Side-chain substitutions in a minibinder against a glutathione S-transferase domain protein

The starting design was a helical minibinder of 81 residues, modelled with its first and fourth helices against a glutathione S-transferases subfamily 4 C-terminal domain-containing protein from Gammaproteobacteria.

Target sequence: MRSDLMPIREERPTDVVFAGAKKAPLTAEGKASAEKLFAMAEHLLVLGQPNLFGEWCIADTDLALMINRLVLHGDEVPERLVDYATFQWQRASVQRFIALSAKQSG

Starting design: SKEEKIVQSQIITLARYVVQGDKKKALKMVEKTIKGAKKLKPSKDIKELLNALYILRKAIKNDSRKKFRDVFSAEIIPRLL

The predicted pose of the binder on its target:
């Protein structure tokens, strides 16, 4: 099953997240992909929980990374999703991963 | 395809019902999702999706939130993202 989120991955690659890279403004395809991500994430997080399933799981980091491709570039992201991604990104295990990835990208 | 997008939407709805604790709706939705996935063009990816859906259905029937979460996060979320 092909993900409709590929334009986000292409236009906001992980060096945006781990190295602070700046890229071109989102294309029409990138904006449409972002709206699909937002709709999916908002449906999955409808109960206001800080984790997808009430307890942390690896999917929380995966989802937060996808959202942070946009947030850390300064793209418009709904506040609920900014809050979620920021919370998940502050986890110690995630911060250790980010630190290792930033050194390798640098 | 339209059929893949319907399945994706059903998967998201399924997760909402499980999180809300609505077992009846979750069981109905997982059956719809399995039926929809069987209509997709056969591939390794679709076979793996179906296998995950069968495990999710059993987890719902057994009230195993941990099993549902583990399988959904490992097998389903990566396909949505």

Binder helix 1 lay along target Met40, His43, Val46 and Leu47. Helix 4 covered the target loop bearing Phe53, Glu55 and Cys57, and the binder's C-terminus reached target Asp62 and Leu63. All structures and binding effects were computed rather than measured.

The first candidate, p.Gln8Tyr in binder helix 1, was predicted to bind about as avidly as the start. Glutamine had rested against target Met1, whereas tyrosine found no lasting partner. Binder Ile12 gained target Leu44, while binder Ser73 left target Cys57 and Ala59. The start remained the working design.

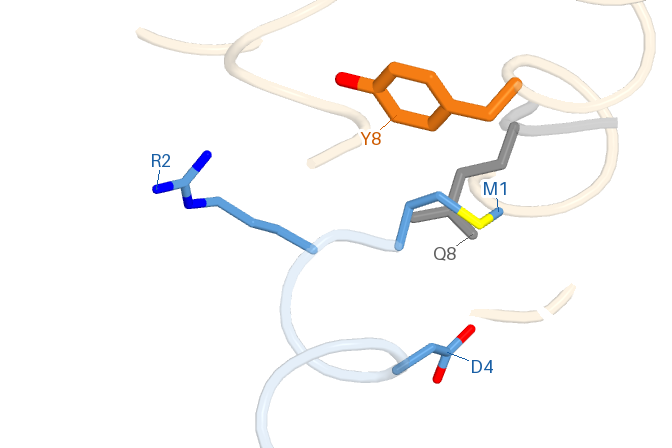
The p.Gln8Tyr site, with the old side chain gray, the new one orange, and target Met1, Arg2 and Asp4 blue. Only one of the repeated predictions is pictured each time, with dashes for its possible hydrogen bonds; only those that persist from model to model count as bonds in the text.

Together, p.Arg16Leu and p.Phe72Trp left a weaker predicted binder, which could not be placed reliably. Leucine could not reproduce the arginine's hydrogen bond to target His43, and tryptophan may have been too bulky beside target Phe53, but neither effect was isolated.

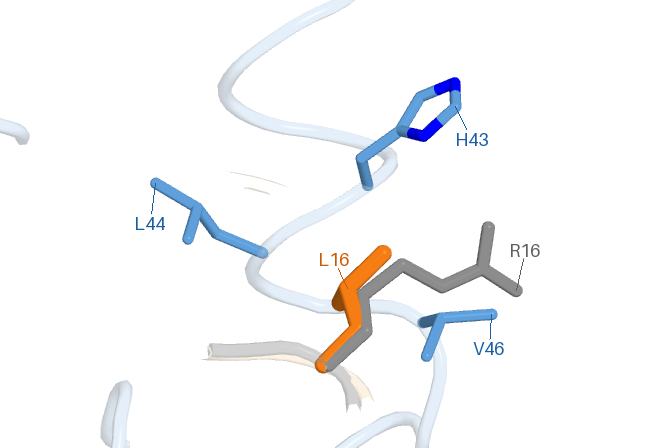
The p.Arg16Leu mutation laid onto the earlier pose, beside target His43, Leu44 and Val46.

Following p.Arg65Tyr and p.Ile77Phe in helix 4, the modelled complex was far more stable. Where arginine had lacked a steady partner, tyrosine lay against target Phe53 and hydrogen-bonded to its backbone. Phenylalanine kept the isoleucine's contact with target Ala59 and extended to Met40 and Leu63, while binder Lys5 gained a salt bridge to target Asp4. Either ring may have helped by burying nonpolar surface, and both entered the working design.

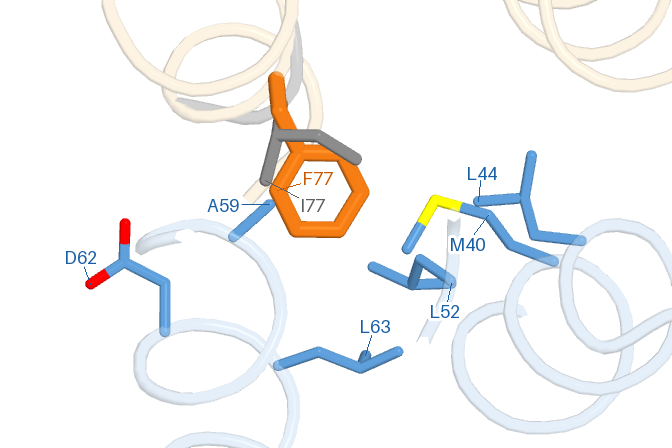
The p.Ile77Phe mutation among target Met40, Leu44, Leu52, Ala59, Asp62 and Leu63.

The computed outcome for p.Asp45Tyr in helix 3 was a wash, and it was not retained. A hydrogen bond to the backbone of target Met1 gave way to packing on that residue, and binder Gln8 lost its bond to the backbone of target Arg2. The exchange was apparently even.

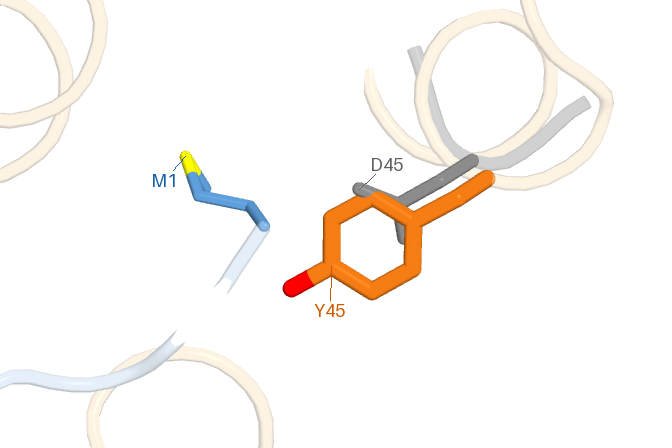
The p.Asp45Tyr mutation beside target Met1.

In the p.Ala15Phe candidate, the binder's predicted hold was stronger. This helix 1 alanine had only grazed target Leu44 and Phe53, whereas phenylalanine packed against both and against Leu52, probably filling spare hydrophobic space. Binder Phe77 also exchanged target Met40 for Leu52. The mutation joined the working design.

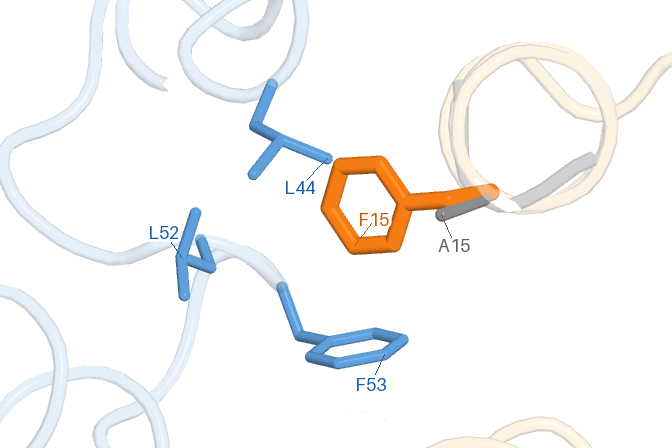
The p.Ala15Phe mutation with target Leu44, Leu52 and Phe53.

The p.Phe68Leu mutant was expected to bind far less avidly than the working design. The helix 4 ring had leaned on target Phe53, but leucine merely brushed target Leu44, and the binder sat differently. Hydrophobicity alone seemed insufficient without the ring's size and flat face.

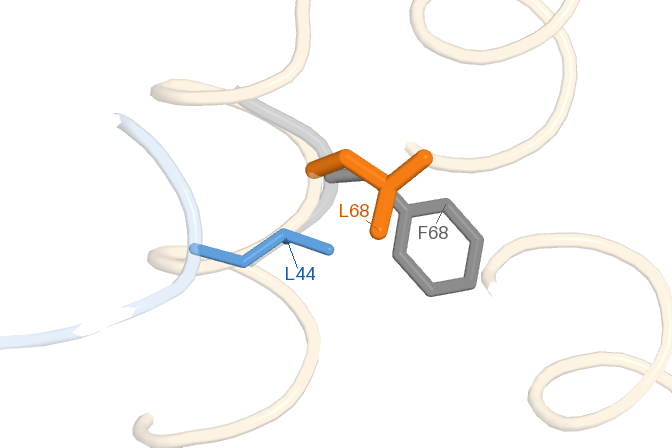
The p.Phe68Leu mutation near target Leu44, with the old binder laid onto the new pose.

Combining p.Arg69Tyr with p.Phe77Ser left a much weaker predicted binder, with no dependable placement. The pair removed both a salt bridge to target Glu55 and a ring seated among target Leu44, Leu52, Ala59, Asp62 and Leu63. Either loss could have been responsible.

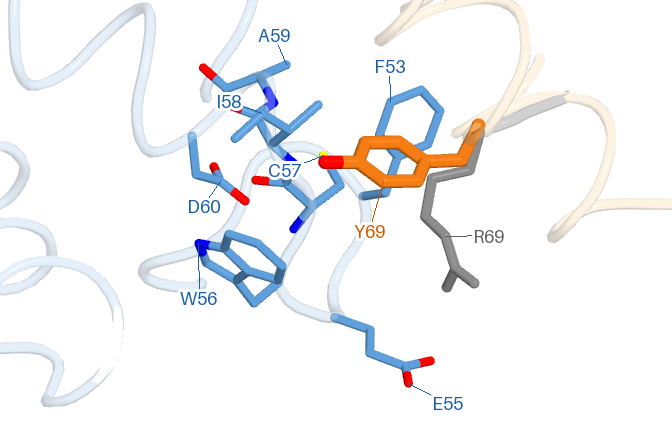
The p.Arg69Tyr mutation laid onto the earlier pose, near target Phe53, Glu55, Trp56 and Cys57.

Following p.Arg69Trp alone, the complex was predicted to be far less stable, and its arrangement was uncertain. Arginine had stretched along target Phe53 and Cys57 while pairing its charge with Glu55. A bulky, neutral indole presumably could not serve both purposes.

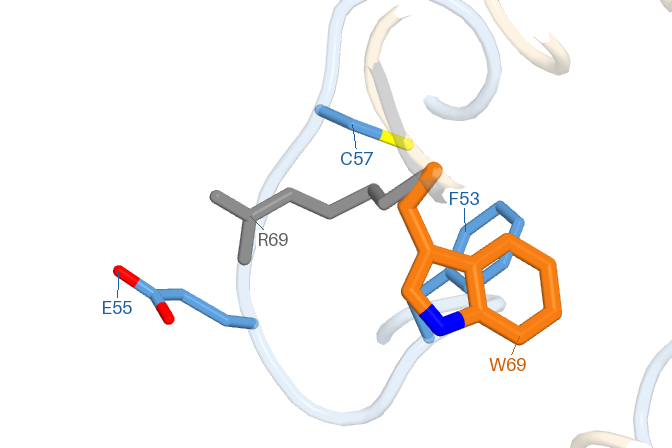
The p.Arg69Trp mutation laid onto the earlier pose, beside target Phe53, Glu55 and Cys57.

For p.Ile12Val with p.Leu81Tyr, the computed outcome was a large loss. Valine kept target Leu44 but traded Met40 for His43. The terminal tyrosine reached target Met40 and bonded to the backbone of Ala59, yet the leucine's main-chain hydrogen bonds to target Ser3 and Arg9 disappeared. Disturbed anchoring of the terminus was plausible, although the shorter valine may have contributed.

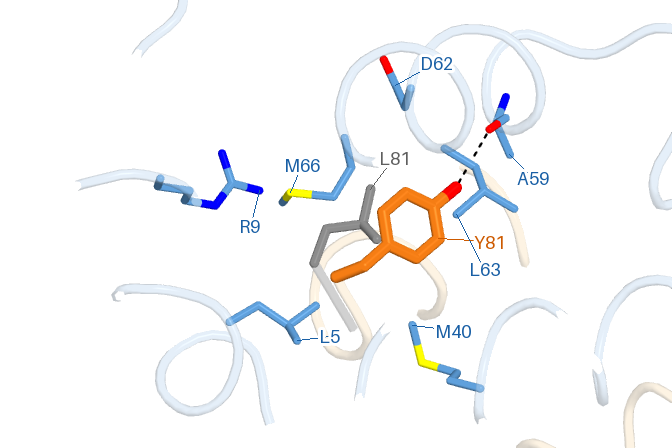
The p.Leu81Tyr mutation among target Arg9, Met40, Ala59, Asp62 and Leu63.

With p.Phe15His and p.Ser73Ile, the modelled hold was far weaker. Histidine replaced packing on target Leu52 with a bond to its backbone, and isoleucine added target Ala59 to the serine's contact with Cys57. Binder Phe77 also lost target Leu44. A polar ring may have suited the hydrophobic patch poorly, or the branched isoleucine may have displaced its neighbours.

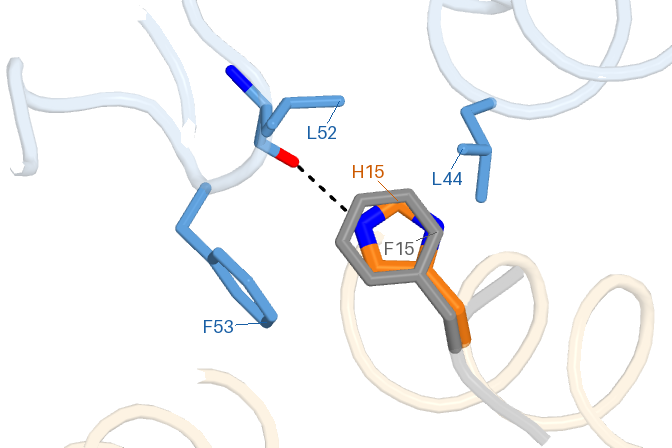
The p.Phe15His mutation with target Leu44, Leu52 and Phe53.

The candidate carrying p.Val19Met and p.Phe68Tyr was expected to bind less avidly than the working design. Both new side chains still met target Phe53, but methionine lacked the valine's contact with target Leu47. That loss could not be separated from any cost of the added hydroxyl.

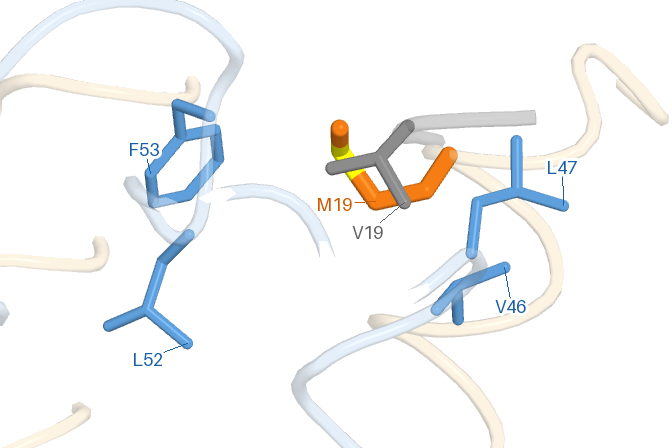
The p.Val19Met mutation near target Val46, Leu47, Leu52 and Phe53.

Introducing p.Asp45Met and p.Ser73Tyr left a much weaker binder in the prediction. Methionine gave up the hydrogen bond to target Met1. Tyrosine packed against target Ile58, Ala59 and Asp62, bonding to the last, but binder Phe77 lost target Leu44 and Leu63. The new ring may thus have competed with an established one.

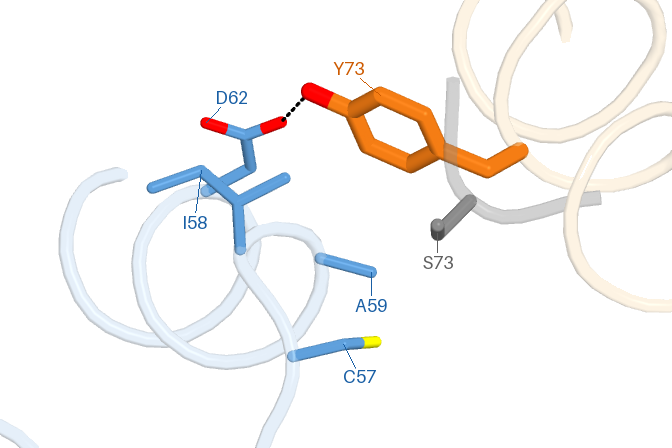
The p.Ser73Tyr mutation with target Cys57, Ile58, Ala59 and Asp62.

Following p.Val7Ile in helix 1, the modelled complex was about equally stable. Valine had scarcely reached target Met1 and isoleucine made no persistent contact, consistent with a peripheral position. The working design kept valine.

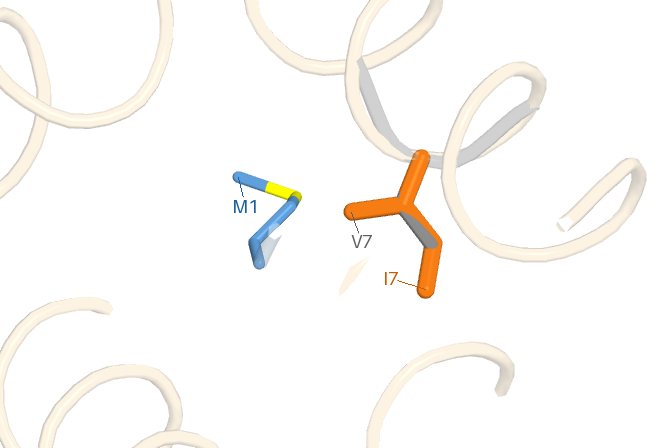
The p.Val7Ile mutation near target Met1.

The predicted result of p.Ser73Val with p.Phe77Lys was a large loss. The binder adopted another pose, with valine against target Phe53 and lysine bonded to its backbone. The phenylalanine's largely nonpolar site probably disfavoured a charge, although valine's share was unresolved.

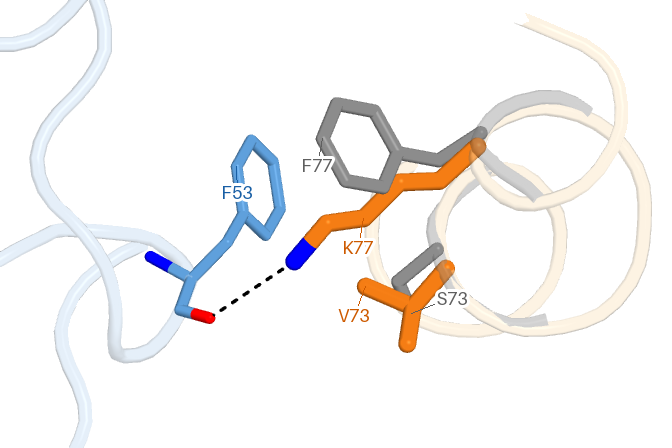
The p.Phe77Lys and p.Ser73Val mutations near target Phe53, with the old binder laid onto the new pose.

In the p.Leu81Gly candidate, the computed hold was far weaker. Packing on target Asp62 and Leu63 vanished, as did main-chain bonds to target Ser3 and Arg9, and the binder shifted, shedding some helix 1 contacts. Since glycine can form the same backbone bonds, the leucine side chain had probably held the terminus in position for them.

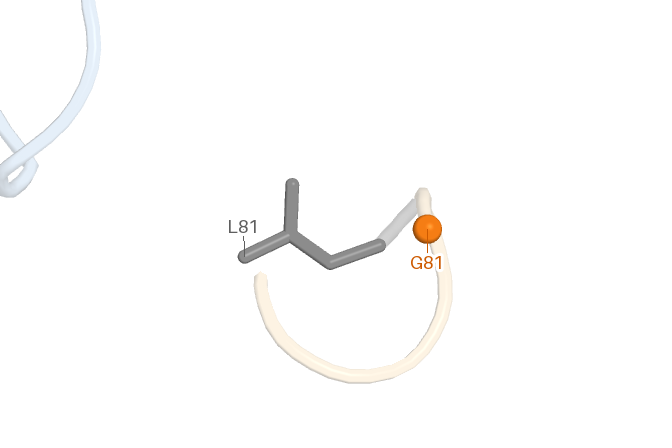
The p.Leu81Gly mutation, with the old binder laid onto the new pose.

The p.Arg69Met mutant was predicted to bind far less avidly. Methionine preserved packing on target Phe53 but lost Cys57 and the salt bridge to Glu55, and binder Tyr65 lost its hydrogen bond to the same loop. As with tyrosine and tryptophan here, the missing positive charge was a likely cause.

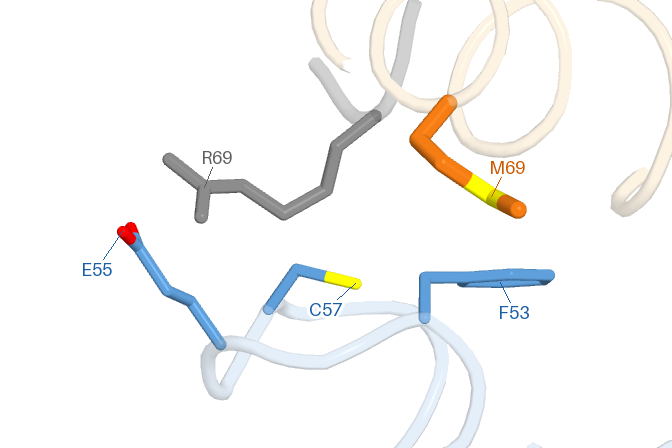
The p.Arg69Met mutation beside target Phe53, Glu55 and Cys57.

On its own, p.Phe77Glu left a far weaker predicted binder. The pose changed, and glutamate lay against target Phe53 instead of the ring's leucine-rich site. Alongside the serine and lysine candidates, this suggested a need for nonpolar bulk at this position.

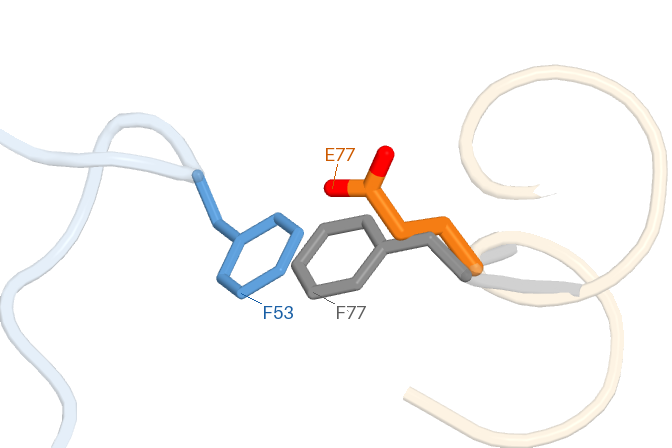
The p.Phe77Glu mutation near target Phe53, with the old binder laid onto the new pose.

Following p.Arg16Thr and p.Phe72Tyr, the modelled complex was less stable. Arginine had covered target His43 and Val46 and bonded to the histidine's backbone, whereas threonine hardly reached that histidine. Tyrosine maintained packing on target Phe53. Lost reach would also fit the earlier leucine substitution, but binder Phe72 had changed on both occasions.

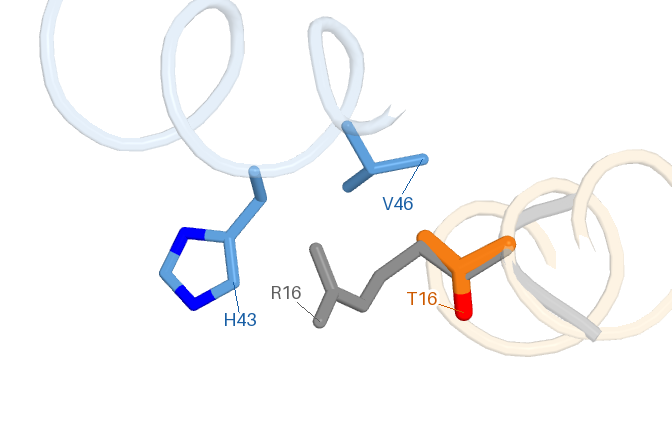
The p.Arg16Thr mutation beside target His43 and Val46.

The best design overall carried p.Ala15Phe, p.Arg65Tyr and p.Ile77Phe. It was predicted to bind far better than the start, through a confidently modelled interface.

Final design: SKEEKIVQSQIITLFRYVVQGDKKKALKMVEKTIKGAKKLKPSKDIKELLNALYILRKAIKNDSYKKFRDVFSAEIFPRLL

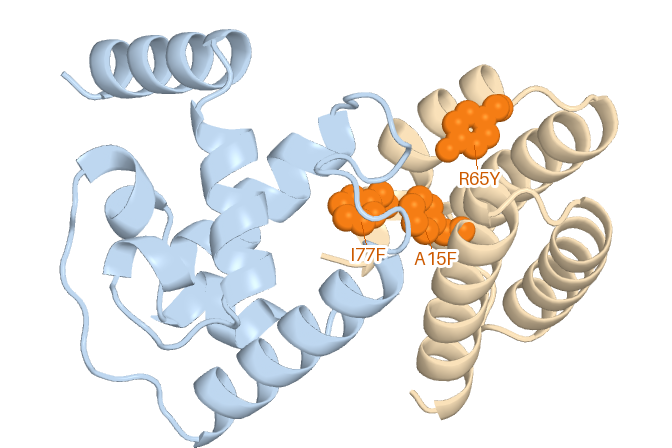
The final complex, with the target pale blue, the binder pale orange and the side chains that differ from the start as orange spheres.

Overall, the predictions favoured aromatic bulk against the hydrophobic surface formed by target Leu44, Leu52, Phe53 and Leu63. Binder Phe15, Phe68 and Phe77 had the most direct support, while Val19, Tyr65 and Phe72, only ever changed in pairs, completed the packing around target Phe53. They also favoured binder Arg69 opposite target Glu55 and a leucine anchoring binder position 81, and more tentatively a long arginine at 16 and a small serine at 73. The substitutions tried singly at binder positions 7, 8 and 45 made little difference. The changes to avoid, on these predictions, were a neutral residue at binder position 69, a polar or charged one at 77, loss of the ring at 68, removal of the terminal side chain, and new contacts made at the expense of established packing.